# Substitutions in a nanobody directed at a RidA family protein

An aspartate on a loop of the target, a RidA family protein from a Clostridiales bacterium, forms salt bridges with both an arginine and a lysine of the starting nanobody. All structures and outcomes described here are computed, and none has been tested experimentally.

Target sequence: MKREIIQLEEANSVAPVSPAVRVGDLIFVSGQVGFDNHNKCYYGDDIETQARGAMENLKEVLEASGSDMDHLVKVSIYLTDINDFPVVNGIYKEYIHEPYPARICYGIADIFIGGLVEIEAVAVTGD

Starting nanobody: EVQLVESGGGTVQPGGSLRLSCEVSGTNVHTLVVGWDRQAPGKQRELVATIRTRDKTNYADSVKGRFAISRDKDKNTVYLEMNNLKPEDTAVYYCDVLVPTYRGEEASESWGQGTQVTVSS

Numbering runs sequentially along each chain and follows no antibody scheme. The aspartate is the target's Asp110, and its partners are Arg52 and Lys56 in CDR2, one of the binder's three recognition loops. Each round modifies the reference, meaning the best design so far.

## Round 1: E105L

The binder's Glu105, in CDR3, rests against the target's Phe112. As a result of E105L, predicted affinity increases, and the variant becomes the reference. The pose shifts: leucine meets the target's Val17, Pro19 and Ser30, while the binder's Thr31 moves its backbone pairing from target Tyr42 to Gly115. This largely nonpolar patch probably suits leucine better than a carboxylate, though the rearrangement may also contribute.

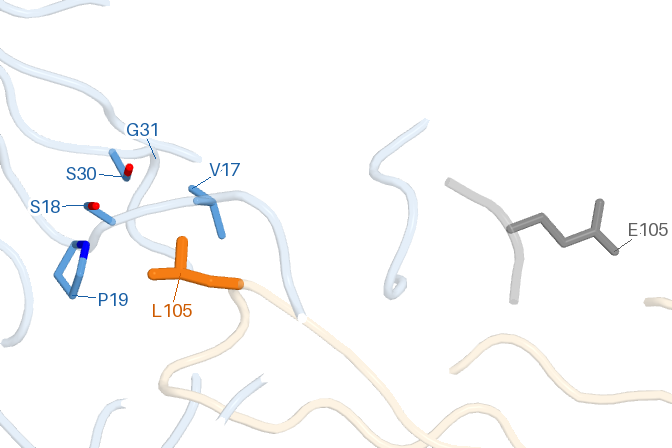
E105L beside target Val17, Pro19 and Ser30, with the old side chain gray, the new one orange and target residues blue. Only one of the repeated predictions is pictured each time, with dashes for its possible hydrogen bonds; the text counts only contacts that most of the models share.

## Round 2: V33A, T53I and R54M

Val33 in CDR1 grazes target residues 112 to 114. In CDR2, Thr53 touches the target's Thr80 and hydrogen-bonds to its Gly115 backbone, while Arg54 forms salt bridges with target Asp81 and Asp84. After these substitutions, predicted affinity is lower, and they are dropped. No reliable pose emerges. Lost polar interactions are a plausible cause, but the three effects cannot be separated.

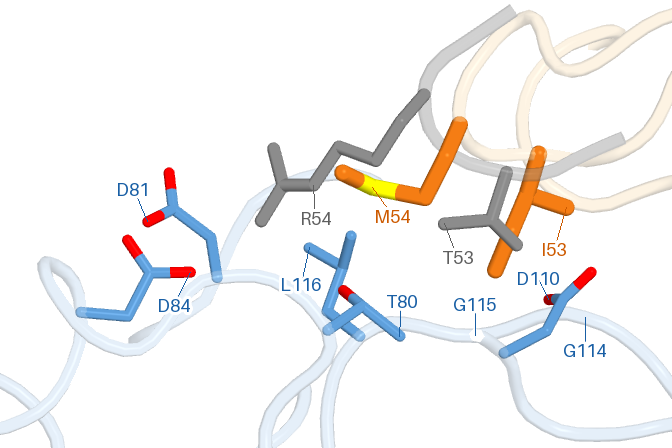
T53I and R54M near target Thr80, Asp81, Asp84 and Gly115.

## Round 3: P100L

Pro100 in CDR3 lies against the target's Phe35 and Ile113. The P100L variant is predicted to bind worse and is set aside. Its placement is uncertain. Leucine is also nonpolar, so proline may matter for its compact shape or its restraint of the loop.

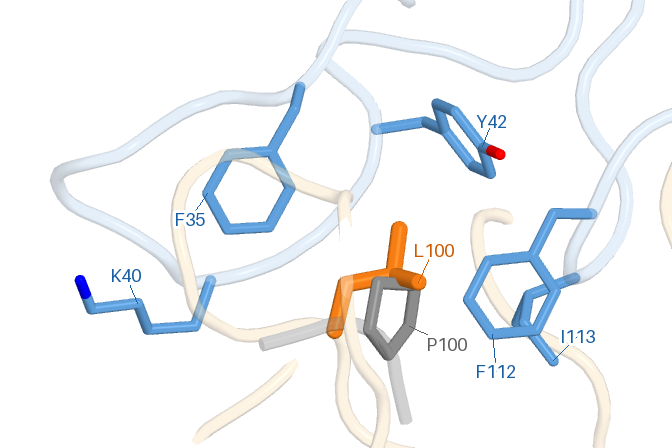
P100L with target Phe35 and Ile113.

## Round 4: E106I

Glu106 in CDR3 hydrogen-bonds to the target's Ser13 and touches its Ala15. Carrying E106I, the binder is expected to attach about as firmly, so the reference stands. Isoleucine keeps only the Ala15 contact, and the binder's Tyr102 gains a hydrogen bond to target Gln7. The Ser13 bond appears dispensable or compensated.

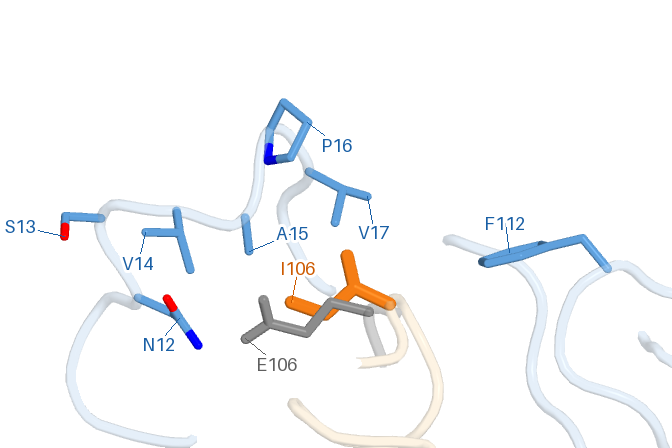
E106I with target Ser13 and Ala15.

## Round 5: N28R

Asn28 in CDR1 has no lasting contact with the target in the reference. With N28R, computed affinity increases, and the substitution is retained. Arginine hydrogen-bonds to the backbone of target Tyr42 and Tyr43 and forms a salt bridge with Asp45. Its length and positive charge probably engage groups that asparagine leaves unused.

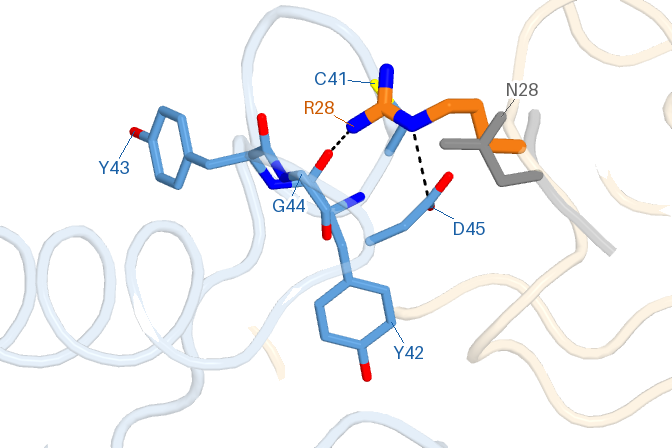
N28R with target Tyr42, Tyr43 and Asp45.

## Round 6: G104Y

Gly104 in CDR3 only brushes the target's Val33, Asn37 and Ile113. After G104Y, predicted affinity is much lower, and glycine stays. Tyrosine reaches target Val17, Pro19, Ser30 and Gln32, but CDR1 loses interactions, including Arg28's salt bridge and Thr27's hydrogen bond. Accommodating the ring seems to disturb contacts elsewhere.

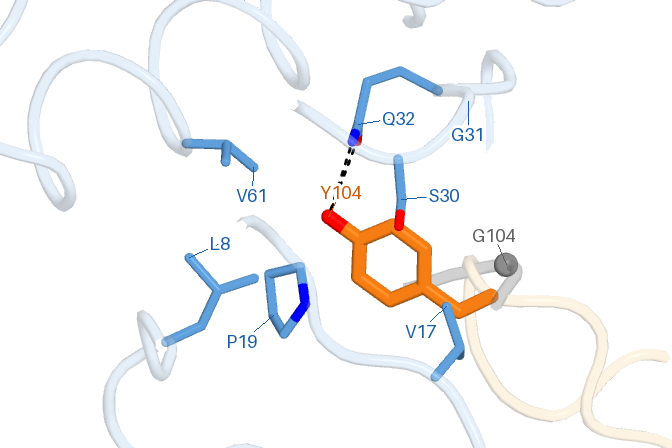
G104Y with target Val17, Pro19, Ser30 and Gln32.

## Round 7: R54P

The binder's Arg54 hydrogen-bonds to target Thr80, touches Asp81 and pairs with Asp84. The R54P variant is predicted to bind far worse and is discarded. No dependable pose is found. Proline removes a positive charge from an acidic patch and restricts the backbone, and either could be responsible.

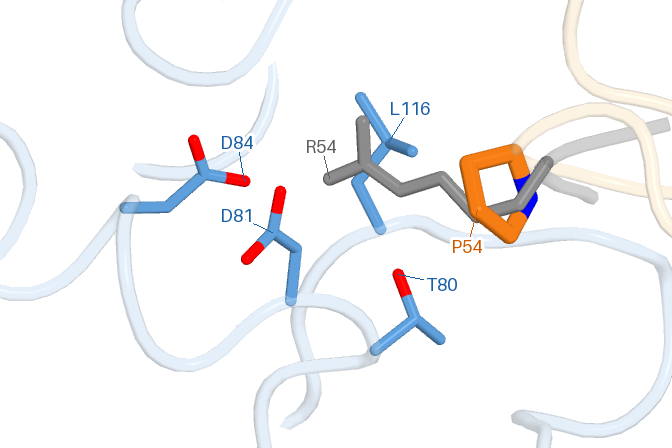
R54P with target Thr80, Asp81 and Asp84.

## Round 8: Y102F

Tyr102 in CDR3 sits against the target's Ser13 and Pro19. Carrying Y102F, the binder should attach with similar predicted firmness, and tyrosine is kept. Phenylalanine preserves both contacts and adds target Glu10, Ala15 and Val17, suggesting that the hydroxyl contributes little.

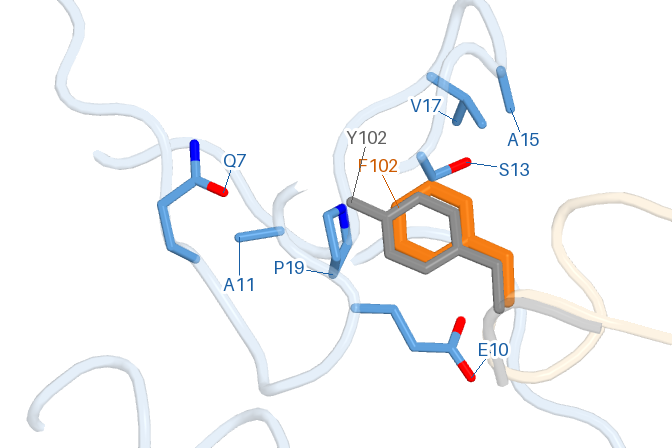
Y102F with target Ser13, Ala15, Val17 and Pro19.

## Round 9: L32F, T53D and L105I

Leu32 in CDR1 leans on target Tyr42, Thr53 on target Thr80 and Gly115, and Leu105 on the patch around target Pro19. As a result of these substitutions, predicted affinity falls sharply, and none is kept. The complex cannot be modelled with confidence. Added bulk, altered branching or a negative charge near target aspartates could each be at fault.

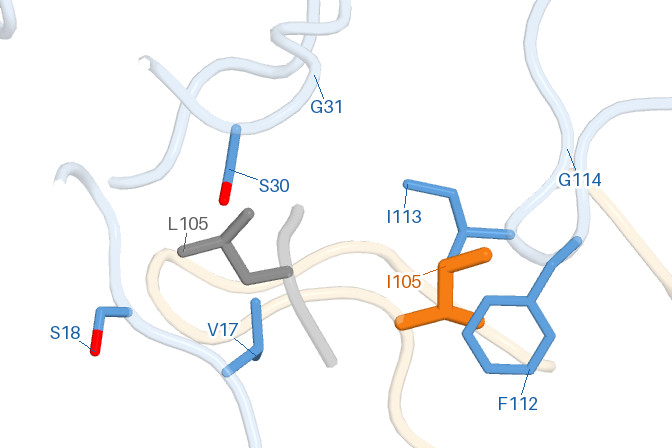
L105I near target Val17, Ser30 and Phe112.

## Round 10: H30G, T53P and E106Y

His30 in CDR1 touches target Asp45, Thr53 contacts target Thr80 and Gly115, and Glu106 touches target Ala15. After the three substitutions, predicted affinity is higher, and all enter the reference. Glycine scarcely reaches Asp45, proline lies against target Gly114 and Gly115, and tyrosine covers target Ala15 and Pro16. Reduced crowding and better nonpolar packing may both help, but no single substitution can be credited.

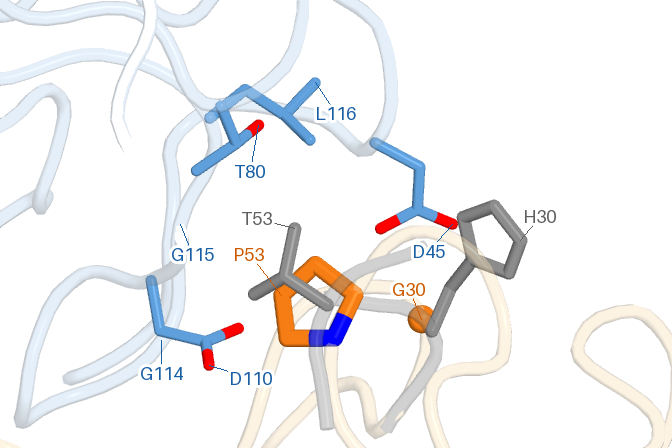
T53P and H30G with target Asp45, Gly114 and Gly115.

## Round 11: Y102W, G104R and L105F

In CDR3, Tyr102 contacts target Gln7 and the stretch from Ser13 to Pro19, Gly104 makes only glancing contacts, and Leu105 touches target Pro19. The triple variant is predicted to bind much worse and is abandoned. It yields no trustworthy pose, perhaps because three enlargements together overcrowd the loop.

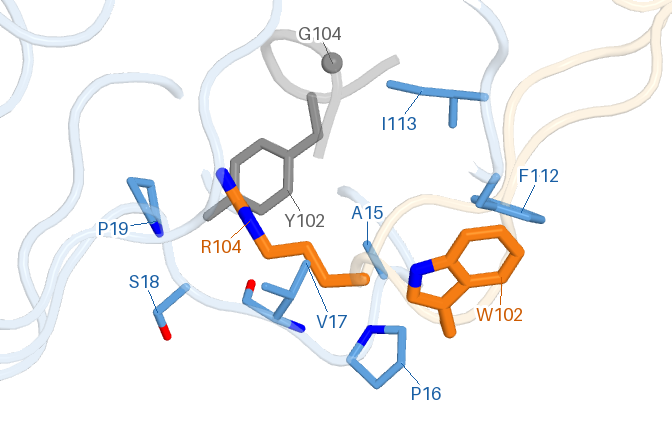
Y102W and G104R near target Val17, Pro19 and Phe112.

## Round 12: G30L

The binder's Gly30 lies at the edge of target Asp45. Carrying G30L, the binder is expected to attach far less firmly, so glycine remains. Leucine presses on Asp45, and the binder's Thr31 loses its contacts with target Gln50, Gly115 and Leu116. Bulk here probably displaces this neighbour, consistent with the earlier gain when histidine was removed alongside other changes.

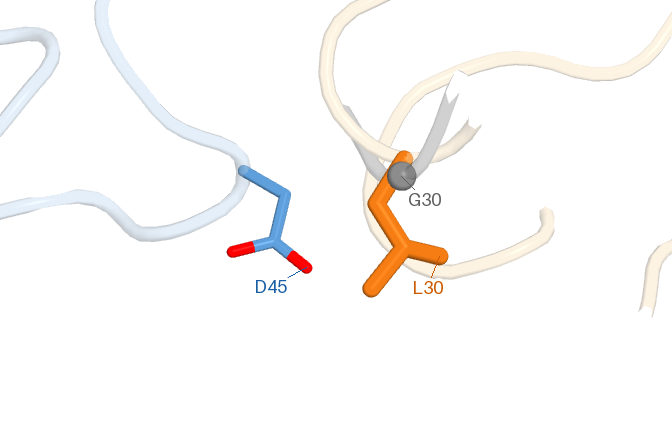
G30L beside target Asp45.

## Round 13: R103A

Arg103 in CDR3 lies along target Leu8, Glu9 and Asn37 and forms a salt bridge with Glu60. With R103A, computed affinity drops steeply, and arginine is kept. The pose shifts, placing alanine against target Val14 and Ala15, and the binder's Arg28 and Thr31 lose hydrogen bonds. The long, charged side chain likely helps orient the whole binder.

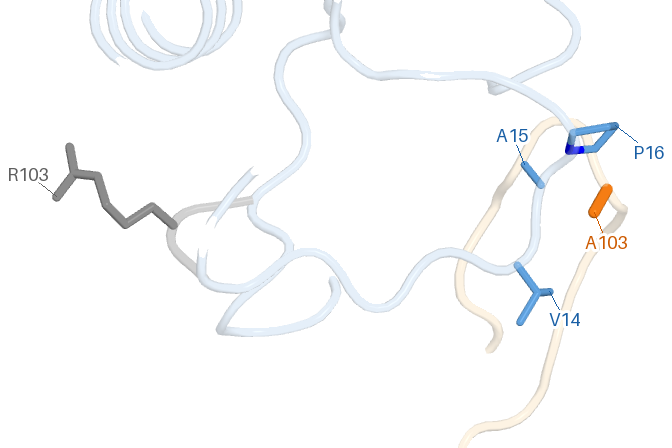
R103A with target Val14, Ala15 and Pro16.

## Round 14: T27S

Thr27 in CDR1 hydrogen-bonds to the backbone of target Lys40. After T27S, predicted affinity is far lower, and the reference is unchanged. No convincing pose results. Since serine retains a hydroxyl, the contacts do not explain this loss.

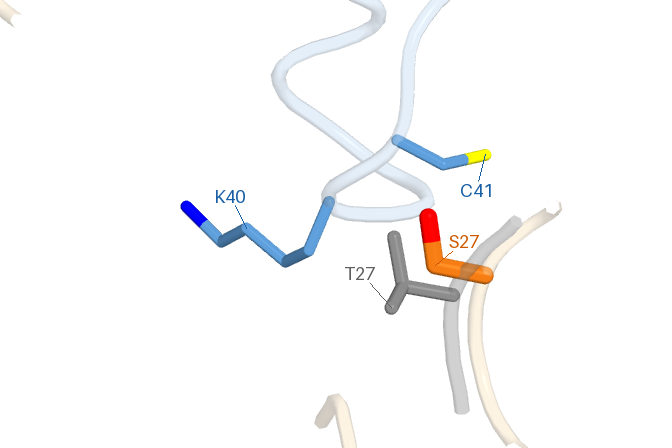
T27S near target Lys40 and Cys41.

## Round 15: T31S

Thr31 in CDR1 touches target Asp45 and Leu116, hydrogen-bonds to Gln50 and pairs with the Gly115 backbone. The T31S variant is predicted to bind better and becomes the reference. Serine keeps both bonds, adds hydrogen bonds to Asp45 and touches target Tyr42, while the binder's Arg54 gains a salt bridge with target Asp81. Removing the methyl group probably allows a closer fit in this polar niche.

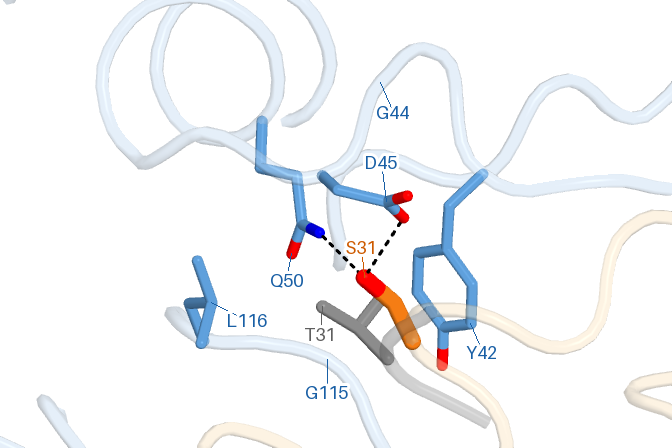
T31S with target Tyr42, Asp45, Gln50 and Gly115.

## Round 16: E109R

Glu109 in CDR3 makes no persistent contact with the target. Carrying E109R, the binder is expected to attach about equally firmly, and the substitution is not adopted. Arginine also finds no partner, which probably explains why reversing the charge matters little.

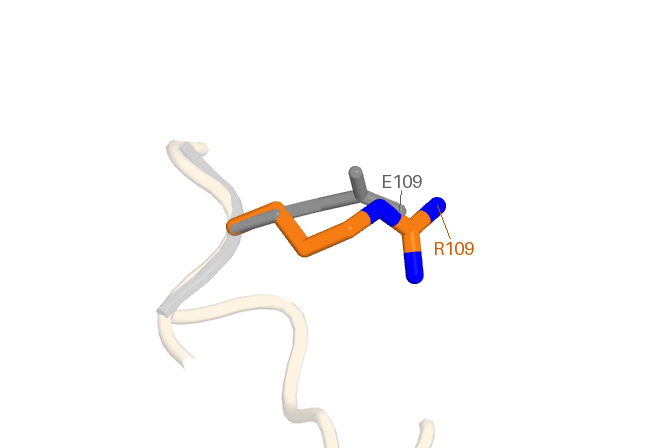
E109R, with no target residue close enough to be drawn.

## Round 17: P53K

Pro53 in CDR2 rests on target Gly114 and Gly115. As a result of P53K, predicted affinity decreases greatly, and proline stays. Lysine forms a salt bridge with target Asp110 and hydrogen-bonds to the Ile111 and Ile113 backbone, but the binder's Ser31 loses its bonds to target Gln50 and Gly115. The new contacts apparently come at the expense of more valuable ones.

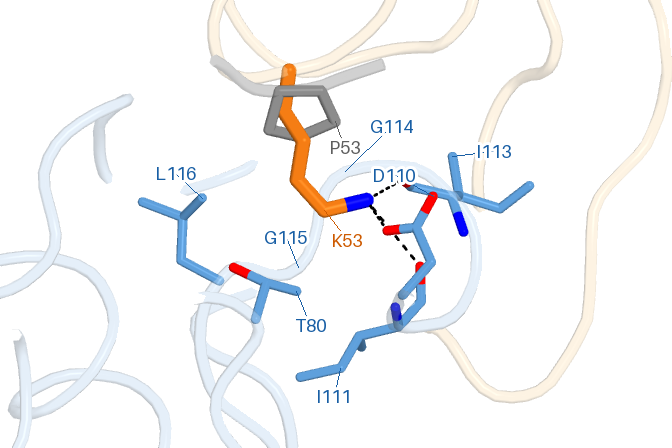
P53K with target Asp110, Ile111, Ile113 and Gly115.

## What the target asks of a binder

The best design is that of round 15, combining N28R, H30G, T31S, T53P, E105L and E106Y. Its interface is modelled confidently, and it is predicted to bind far better than the starting nanobody.

Final sequence: EVQLVESGGGTVQPGGSLRLSCEVSGTRVGSLVVGWDRQAPGKQRELVATIRPRDKTNYADSVKGRFAISRDKDKNTVYLEMNNLKPEDTAVYYCDVLVPTYRGLYASESWGQGTQVTVSS

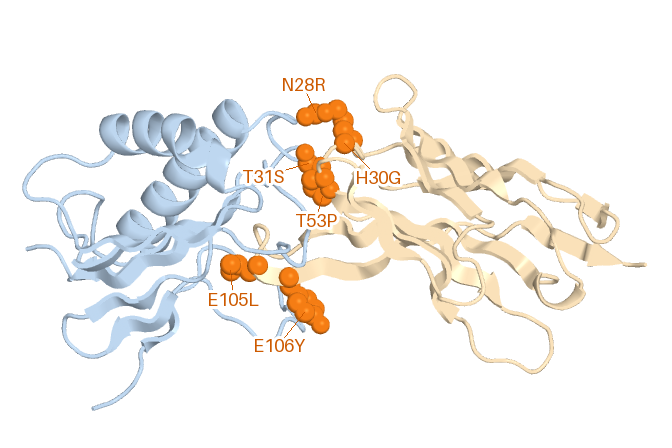
The final complex, with the target pale blue, the binder pale orange and side chains that differ from the start as orange spheres.

In CDR1, the predictions favor threonine at 27, arginine at 28 reaching the target's Tyr42 backbone, and small residues at 30 and 31, with Ser31 bonding to target Asp45, Gln50 and Gly115. In CDR2, they favor a compact residue at 53 and Arg54 facing target Asp81 and Asp84. Arg52 and Lys56 contact target Asp110 but were never varied.

In CDR3, the favored arrangement has Pro100 against target Phe35 and Ile113, Gly104 left small, and Arg103 paired with target Glu60. Tyrosine or phenylalanine at 102 and leucine at 105 cover the target's nonpolar surface around Pro19, while 106 and 109 appear more tolerant.

The predictions argue against bulk at 30 and 104, lysine at 53, serine at 27, and replacing Arg54, Pro100 or Arg103. Above all, they disfavor new contacts that cost CDR1 its hydrogen bonds to the target.